# Engineering a nanobody against a DUF3833 protein

The target was a DUF3833 domain-containing protein from Pseudomonadota, or possibly one domain of it. Its site consisted mostly of β-strands, with a few loop residues.

Target sequence: MAGCAGPVPADYASQTPQLDLKQYFNGKLLAHGIVTDRSGQVMQRFTVQLTGTWLGDTGTLDEQFSYADGRKETRIWTLQRGADGRYTGRAADVLGDAQGQAAGNALNWRYTLRVPLDGRTWEVDFDDWMFLVDEQVMLNRAVMSKFGIRLGEVLLSFQRLPG

The binder was a 122-residue nanobody, numbered here sequentially along its chain.

Starting sequence: QVQLQESGGGSVQPGGSLTLSCAASGYTFSLYSTGWFRQAPGKENEGVAAISSGTGSTTYADSVKGRFTISRDNAKDTVYLRMNSLKPEDTAIYYCASRVPAPYFPSKYDYWGQGTQVTVSS

Modelled complex:
Amino acid sequence: MAGCAGPVPADYASQTPQLDLKQYFNGKLLAHGIVTDRSGQVMQRFTVQLTGTWLGDTGTLDEQFSYADGRKETRIWTLQRGADGRYTGRAADVLGDAQGQAAGNALNWRYTLRVPLDGRTWEVDFDDWMFLVDEQVMLNRAVMSKFGIRLGEVLLSFQRLPG
Amino acid sequence: QVQLQESGGGSVQPGGSLTLSCAASGYTFSLYSTGWFRQAPGKENEGVAAISSGTGSTTYADSVKGRFTISRDNAKDTVYLRMNSLKPEDTAIYYCASRVPAPYFPSKYDYWGQGTQVTVSS
Repeated sequence: MAGCAGPVPADYASQTPQLDLKQYFNGKLLAHGIVTDRSGQVMQRFTVQLTGTWLGDTGTLDEQFSYADGRKETRIWTLQRGADGRYTGRAADVLGDAQGQAAGNALNWRYTLRVPLDGRTWEVDFDDWMFLVDEQVMLNRAVMSKFGIRLGEVLLSFQRLPG
Repeated sequence: QVQLQESGGGSVQPGGSLTLSCAASGYTFSLYSTGWFRQAPGKENEGVAAISSGTGSTTYADSVKGRFTISRDNAKDTVYLRMNSLKPEDTAIYYCASRVPAPYFPSKYDYWGQGTQVTVSS
């Protein structure tokens, strides 16, 4: 084994604020995002109204997307908070379970998404990194790939709302 | 495996009302968005109403706003389209359809019912 090849969540363990998804995704949030393709062209611009609720270690994250072209979309994550910063999740467009590891101010969230594209359904891998910038704002960069080839990215900011 | 079954179609005079039902099976109903579509003779298929998964946000075509109401009952895995103040132009085959959410990509309705006829004639 050639040693460390890239970042892992533990690299951020001493960073603050400490990210706990039950605390951060609790209540209402607003997010803004773009999707870029392989060439870096912006293909989608959107906002998300999020509501997070938790019963013990089981959470529901309701995502209400609004796109610049007027399209609306929803996704609901069911989240499970585990030990030592570990998380899992499920959603209708996600194959199997999403897996997450938080440490310090960071979360790495990995999953495979079913994507209808060009008359076919593709399984697209997401490698999604999130970092708290402060207690209210989290920045998120997801890399989308298929067969190890980068297809594009999702860039997203979250902000907790009063209330 | 996934099945959608429409019911409630029929003939009605202008100004009348009908309620269509769409019973779903073979998937986790509450996690999918469901829409109603219609196709009149010689016309293209058009979206009529949709209800999102989760909170149940609704959208409507301009031609039916104020007259049609879409709703869902997760306990019965059923979506309804309540159609009031029906007009001859509402005559069509009505289909329900469902789709997997695809937040970062365009998405299509993957599952479709067989359709139910609504006829509005004087």

All structures and mutational effects were inferred from computational predictions, and none was measured. Each variant was built from the best design so far, called the baseline, and compared with it.

## 1. F105Y

F105Y added a hydroxyl to Phe105 in the binder's CDR3, whose contacts were unknown because the starting design could not be placed reliably on the target. Relative to that baseline, the mutation seemed to leave predicted complex formation essentially unaffected. Placement remained uncertain, and Phe105 was kept.

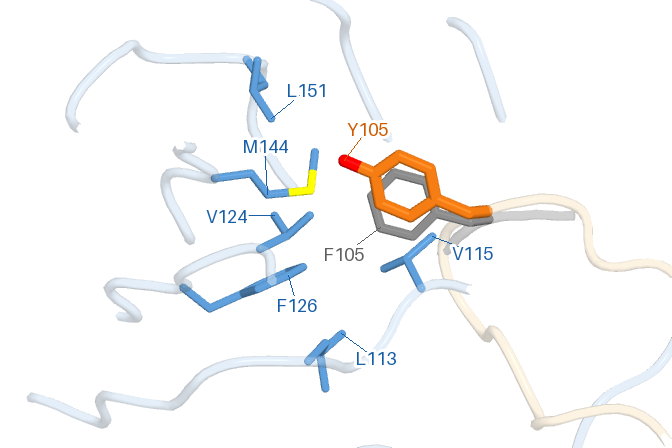
F105Y near target Val115, Val124 and Met144, with the old side chain in gray, the new one in orange and target residues in blue. Each close-up shows one of several predicted models, with close polar atoms joined by dashes; a bond that most other predictions lack is treated as absent in the text.

## 2. A102S

A102S gave a hydroxyl to CDR3 residue Ala102, whose partners were likewise unknown. The resulting nanobody was predicted to bind more tightly and became the baseline. A defined binding mode emerged, with Ser102 resting against target Pro116 and making a backbone hydrogen bond to Glu73. A small polar residue may have suited the loop's approach to this acidic neighbor.

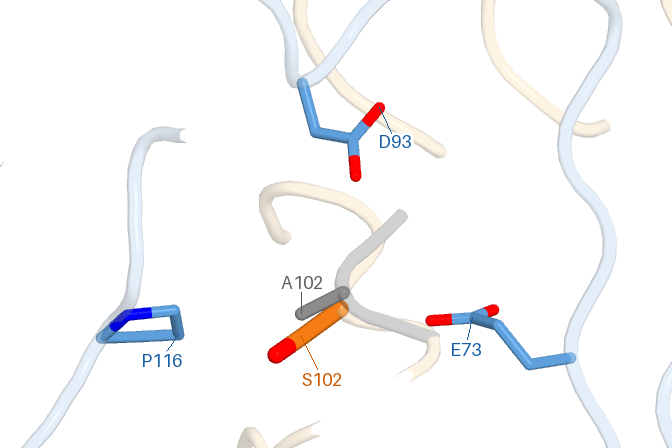
A102S with target Glu73, Asp93 and Pro116.

## 3. S53F + F105H

Ser53 in CDR2 only grazed target Ile76, while Phe105 lay against Val115 and Met144. With S53F + F105H, the predicted hold on the target loosened sharply. The variant had no dependable placement and was discarded. Polar histidine may have suited the hydrophobic patch poorly, or phenylalanine may have crowded CDR2.

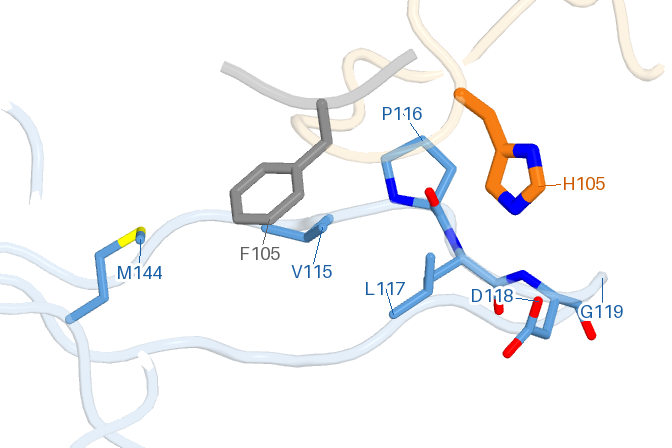
F105H overlaid on the earlier design's pose, near target Val115, Leu117 and Met144.

## 4. S52T + P101A

Ser52 in CDR2 brushed target Thr74, and Pro101 in CDR3 leaned on Ala92. Judged against the baseline, the S52T + P101A variant's modelled hold was firmer, and both mutations were retained.

Thr52 hydrogen-bonded to target Thr74 and touched Lys72 and Glu73, while Ala101 made only light contacts. The binder's Thr59 and Arg99 also engaged Lys72, and Val100 reached Pro116. The pair probably seated the loops better along this strand, though neither mutation could be credited alone.

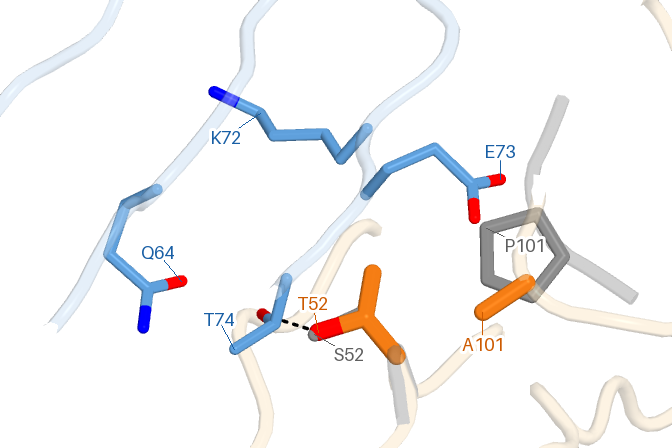
S52T + P101A near target Lys72, Glu73 and Thr74, with the old binder overlaid on the new pose.

## 5. P103A + Y104T

In CDR3, Pro103 touched target Phe65 and Arg75 and made a backbone hydrogen bond to Tyr67. Tyr104 nestled among Val35, Phe46, Phe126 and Val154 and hydrogen-bonded to Arg75. The P103A + Y104T variant was predicted to be by far the weaker binder and was dropped. It could not be positioned reliably, plausibly because the smaller side chains left a hydrophobic pocket unfilled.

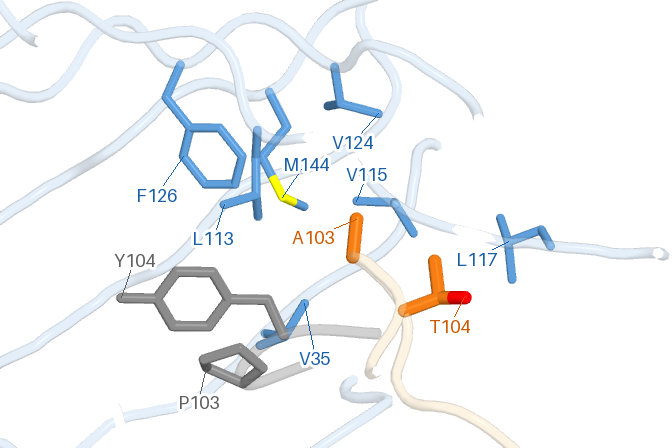
P103A + Y104T overlaid on the earlier design's pose, near target Val35, Leu113 and Phe126.

## 6. V100G

V100G removed the CDR3 side chain that rested on target Pro116. The mutation seemed to favor predicted complex formation and joined the baseline. Gly100 made little contact, but in CDR1 Tyr32 now met Pro116, and Leu31 exchanged target Ala92 for Arg114. Removing valine may have made room for CDR1, outweighing the loss of Ser102's backbone bond to Glu73.

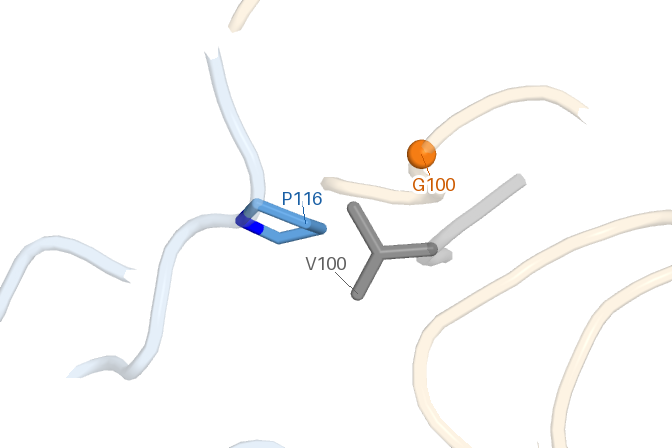
V100G beside target Pro116.

## 7. Y104F

Y104F removed only the hydroxyl of Tyr104, which occupied the hydrophobic pocket and hydrogen-bonded to target Arg75. The resulting nanobody was predicted to bind far more loosely, so tyrosine stayed. Phe104 kept the hydrophobic neighbors but lost Arg75, and the binder's Thr52 and Ser53 lost hydrogen bonds to Thr74. The hydroxyl therefore appeared to help position the wider interface.

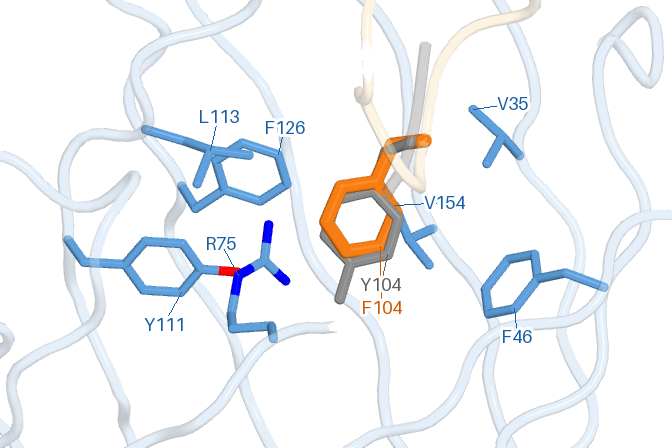
Y104F among target Val35, Phe46, Arg75 and Phe126.

## 8. Y104L

Y104L put an aliphatic side chain in place of the same pocket-filling, Arg75-bonded tyrosine. The modelled hold loosened greatly, and the mutation was rejected. No trustworthy binding mode remained. Leucine offered neither a ring nor a hydroxyl, suggesting that hydrophobicity alone was insufficient.

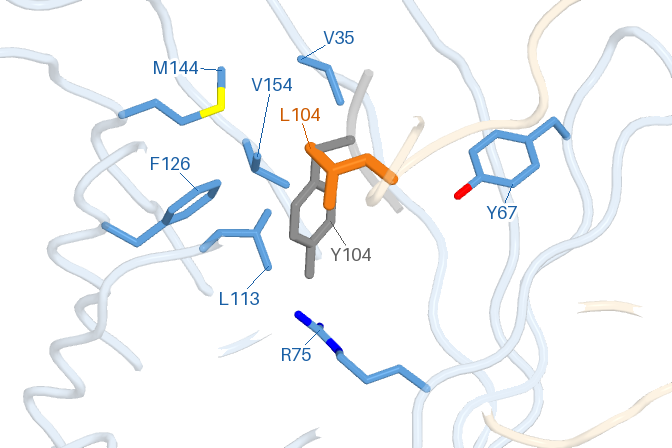
Y104L overlaid on the earlier design's pose, near target Val35, Arg75 and Phe126.

## 9. Y32Q

Y32Q replaced the CDR1 ring that lay against target Pro116. The variant's predicted hold was much looser than the baseline's, and Tyr32 was kept. Gln32 instead touched target Glu73 and hydrogen-bonded to the Thr74 backbone, while the binder's Leu31 lost Asp93 and Arg114. Aromatic rings pair well with proline, and the new contacts elsewhere apparently could not compensate.

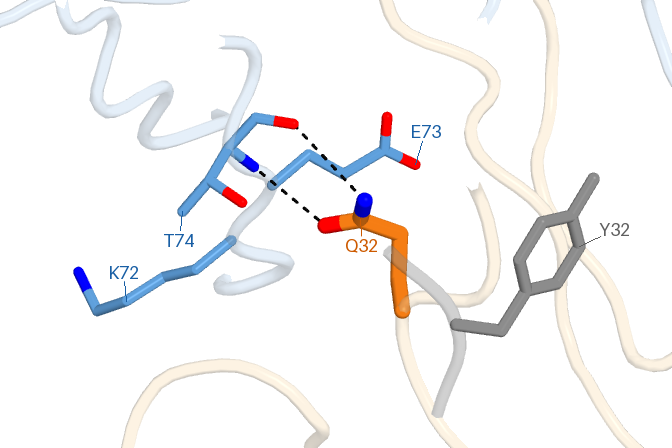
Y32Q near target Lys72, Glu73 and Thr74, with the old binder overlaid on the new pose.

## 10. G56R + S107P

Gly56 in CDR2 skimmed target Thr74, and Ser107 in CDR3 lightly touched Arg71 and Glu73. The G56R + S107P variant was computed to be much the weaker binder and was set aside.

Arg56 formed a salt bridge with target Asp62, and Pro107 pressed against Arg71. However, backbone hydrogen bonds from the binder's Ser53 to Thr74 and Phe105 to Arg71 disappeared. Losing glycine or introducing proline restricts a backbone, so either could have distorted its loop.

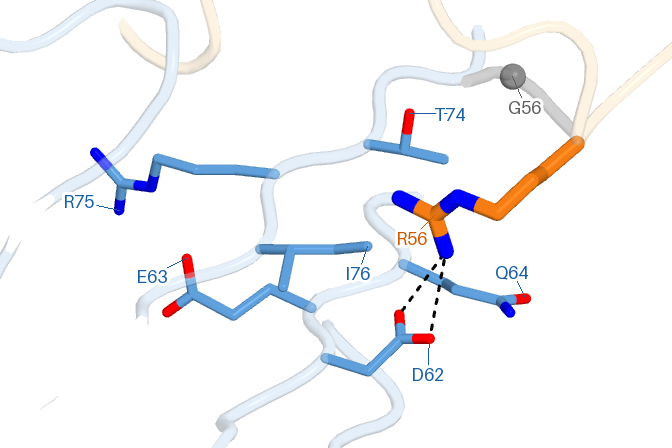
G56R near target Asp62, Gln64 and Thr74.

## 11. S33N + P103M

Ser33 in CDR1 hydrogen-bonded to target Glu73, while Pro103 touched Phe65 and made a backbone bond to Tyr67. Relative to the baseline, S33N + P103M seemed to favor predicted complex formation, and both mutations were carried forward.

Asn33 preserved the Glu73 bond. Met103 kept proline's contacts and extended to Glu73 and Arg75. In CDR2, Thr55 gained hydrogen bonds to target Thr74, while Ser53 lost its bond there and Ser57 its bond to Gln64. Methionine's flexible chain may have filled more space, but its contribution was not isolated.

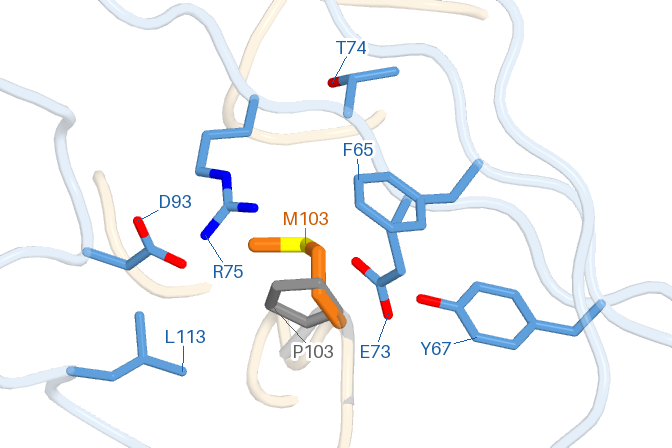
P103M among target Phe65, Tyr67, Glu73 and Arg75.

## 12. L31W

L31W enlarged the CDR1 residue that rested on target Asp93 and Arg114. The resulting nanobody was predicted to bind more loosely and was not kept. Trp31 retained Arg114 and hydrogen-bonded to the Ala92 backbone, but the binder's Thr55 lost its backbone bond and close fit with Thr74. The bulky ring may have shifted the neighboring loops.

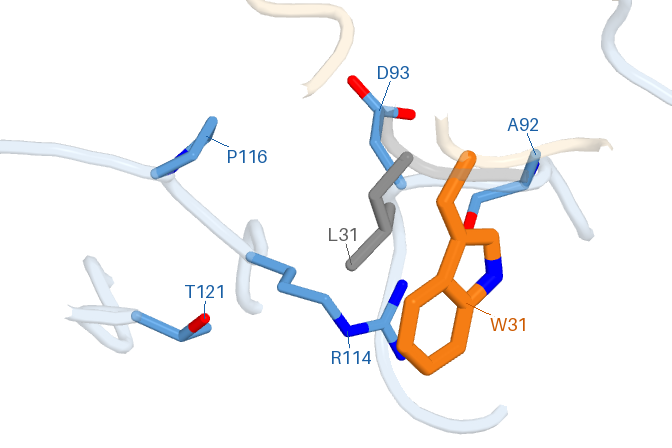
L31W near target Ala92, Asp93 and Arg114.

## 13. G54N

G54N added a side chain to Gly54 in CDR2, which had only glancing contact with target Thr74. The predicted hold loosened, so glycine remained. Asn54 hydrogen-bonded to the Thr74 backbone and touched Ala92, but the binder's Thr55 lost its bond to Gln64 and its backbone bond to Thr74. Asparagine seemed to gain its contacts at its neighbor's expense.

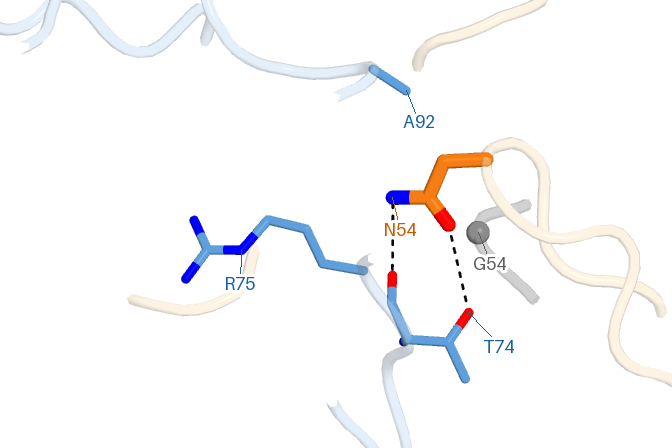
G54N near target Thr74, Arg75 and Ala92.

## 14. G54N + S57G

G54N was next paired with S57G. Both original CDR2 residues brushed target Thr74, and Ser57 also grazed Gln64. The variant's modelled hold was looser than the baseline's, and neither mutation was adopted. Asn54 again bonded to the Thr74 backbone, Gly57 made scant contact, and Thr55 again lost its Gln64 bond. Any added flexibility apparently failed to offset the asparagine.

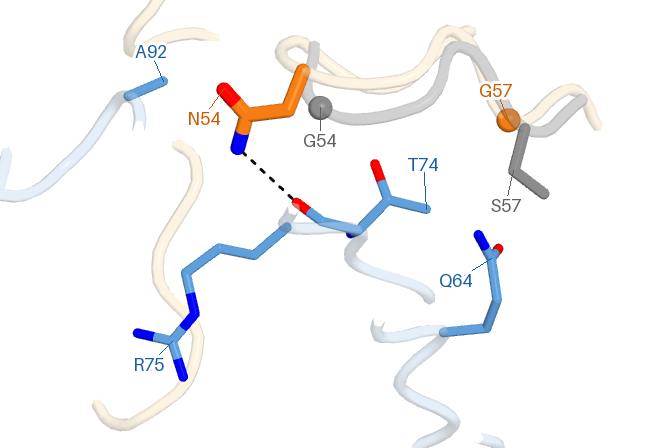
G54N + S57G near target Gln64, Thr74 and Ala92.

## 15. T59V

T59V exchanged a hydroxyl for a methyl group at CDR2 residue Thr59, which now only grazed target Lys72. The variant was predicted to be the weaker binder and was dropped. Val59 made no persistent target contact, although Ser57 regained a hydrogen bond to target Gln64. These small changes did not clearly explain the result.

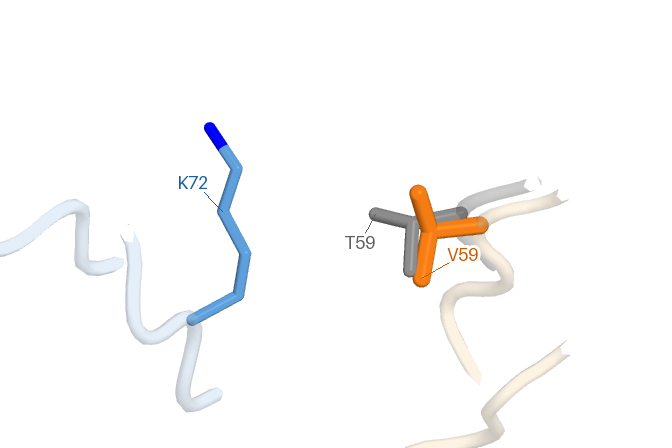
T59V beside target Lys72.

## 16. Y111S

Y111S shortened the binder's Tyr111, a CDR3 residue in slight contact with target Gly119. The mutation seemed to leave predicted complex formation about unchanged, and the baseline stood. Ser111 had no lasting target contact, suggesting that this peripheral ring contributed little.

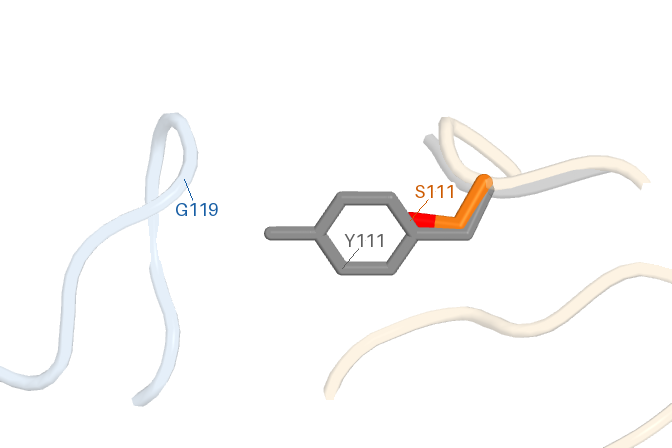
Binder mutation Y111S beside target Gly119.

## 17. Y104P

Y104P replaced the pocket tyrosine, which still bonded to target Arg75 and now also touched Leu113. The resulting nanobody was predicted to bind far more loosely and was rejected. Pro104 contacted target Val35, Phe126 and Met144 but lost Phe46, Leu113, Val154 and Arg75. The binder's Thr55 and Ser102 also lost hydrogen bonds. Proline probably lacked both the reach and the polar tip this pocket required.

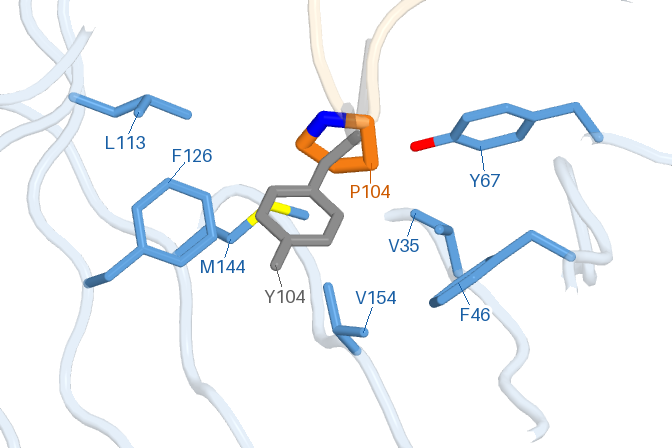
Y104P among target Val35, Phe46, Phe126 and Met144.

## 18. L31W + G54N

L31W + G54N altered Leu31, which lay on target Asp93 and Arg114, together with Gly54, which skimmed Thr74. The predicted hold loosened, leaving the baseline in place. Trp31 touched target Arg114 and Thr121, and Asn54 bonded to the Thr74 backbone. The binder's Thr55 lost its Gln64 bond and its backbone bond to Thr74, again suggesting a cost to disturbing that residue.

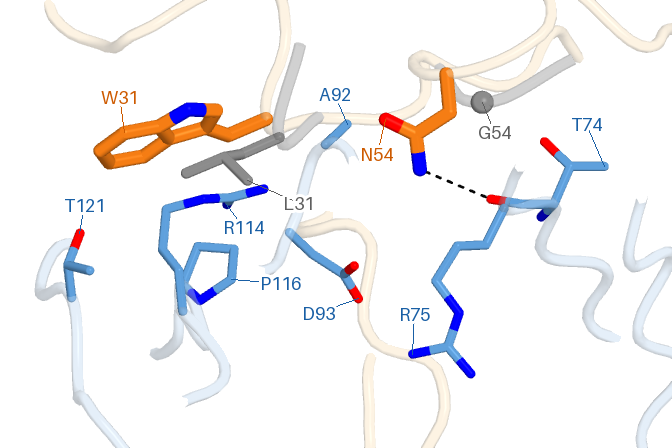
L31W + G54N near target Thr74, Ala92, Arg114 and Thr121.

## The final design

The best design was variant 11, carrying S33N + S52T + V100G + P101A + A102S + P103M. It was predicted to bind far better than the starting nanobody, with a confidently modelled interface.

Final sequence: QVQLQESGGGSVQPGGSLTLSCAASGYTFSLYNTGWFRQAPGKENEGVAAITSGTGSTTYADSVKGRFTISRDNAKDTVYLRMNSLKPEDTAIYYCASRGASMYFPSKYDYWGQGTQVTVSS

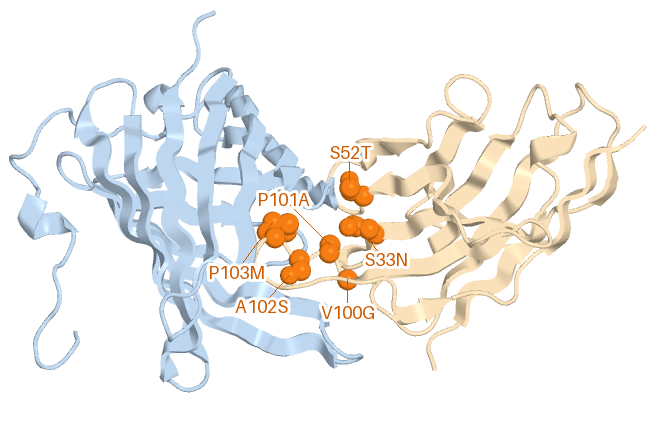
The final complex, with the target in pale blue, the binder in pale orange and side chains that differ from the start as orange spheres.

## What the predictions favored

The clearest preference was for tyrosine at binder position 104, with its ring among target Val35, Phe46, Leu113, Phe126 and Val154 and its hydroxyl bonded to Arg75. Beside it, Phe105 covered target Val115, Val124 and Met144, and flexible Met103 lay against Phe65, Glu73 and Arg75. Small residues suited positions 100 to 102. In CDR1, the predictions favored aromatic Tyr32 against target Pro116 and moderately sized Leu31 against Asp93 and Arg114.

The target strand from Arg71 to Thr74 called for polar partners. The binder's Asn33 hydrogen-bonded to Glu73, Arg99 formed a salt bridge with it, and Ser102 made backbone bonds to Arg71 and Glu73. Thr52 and Thr55 bonded to Thr74, with Thr55 also reaching Gln64.

The predictions argued against replacing Tyr104, even with phenylalanine, and against glutamine at 32, tryptophan at 31, asparagine at 54 and valine at 59. The pairs S53F + F105H and G56R + S107P were also strongly disfavored. A new hydrogen bond or salt bridge was generally a poor trade when it displaced the existing bonds to the target's Arg71 to Thr74 strand.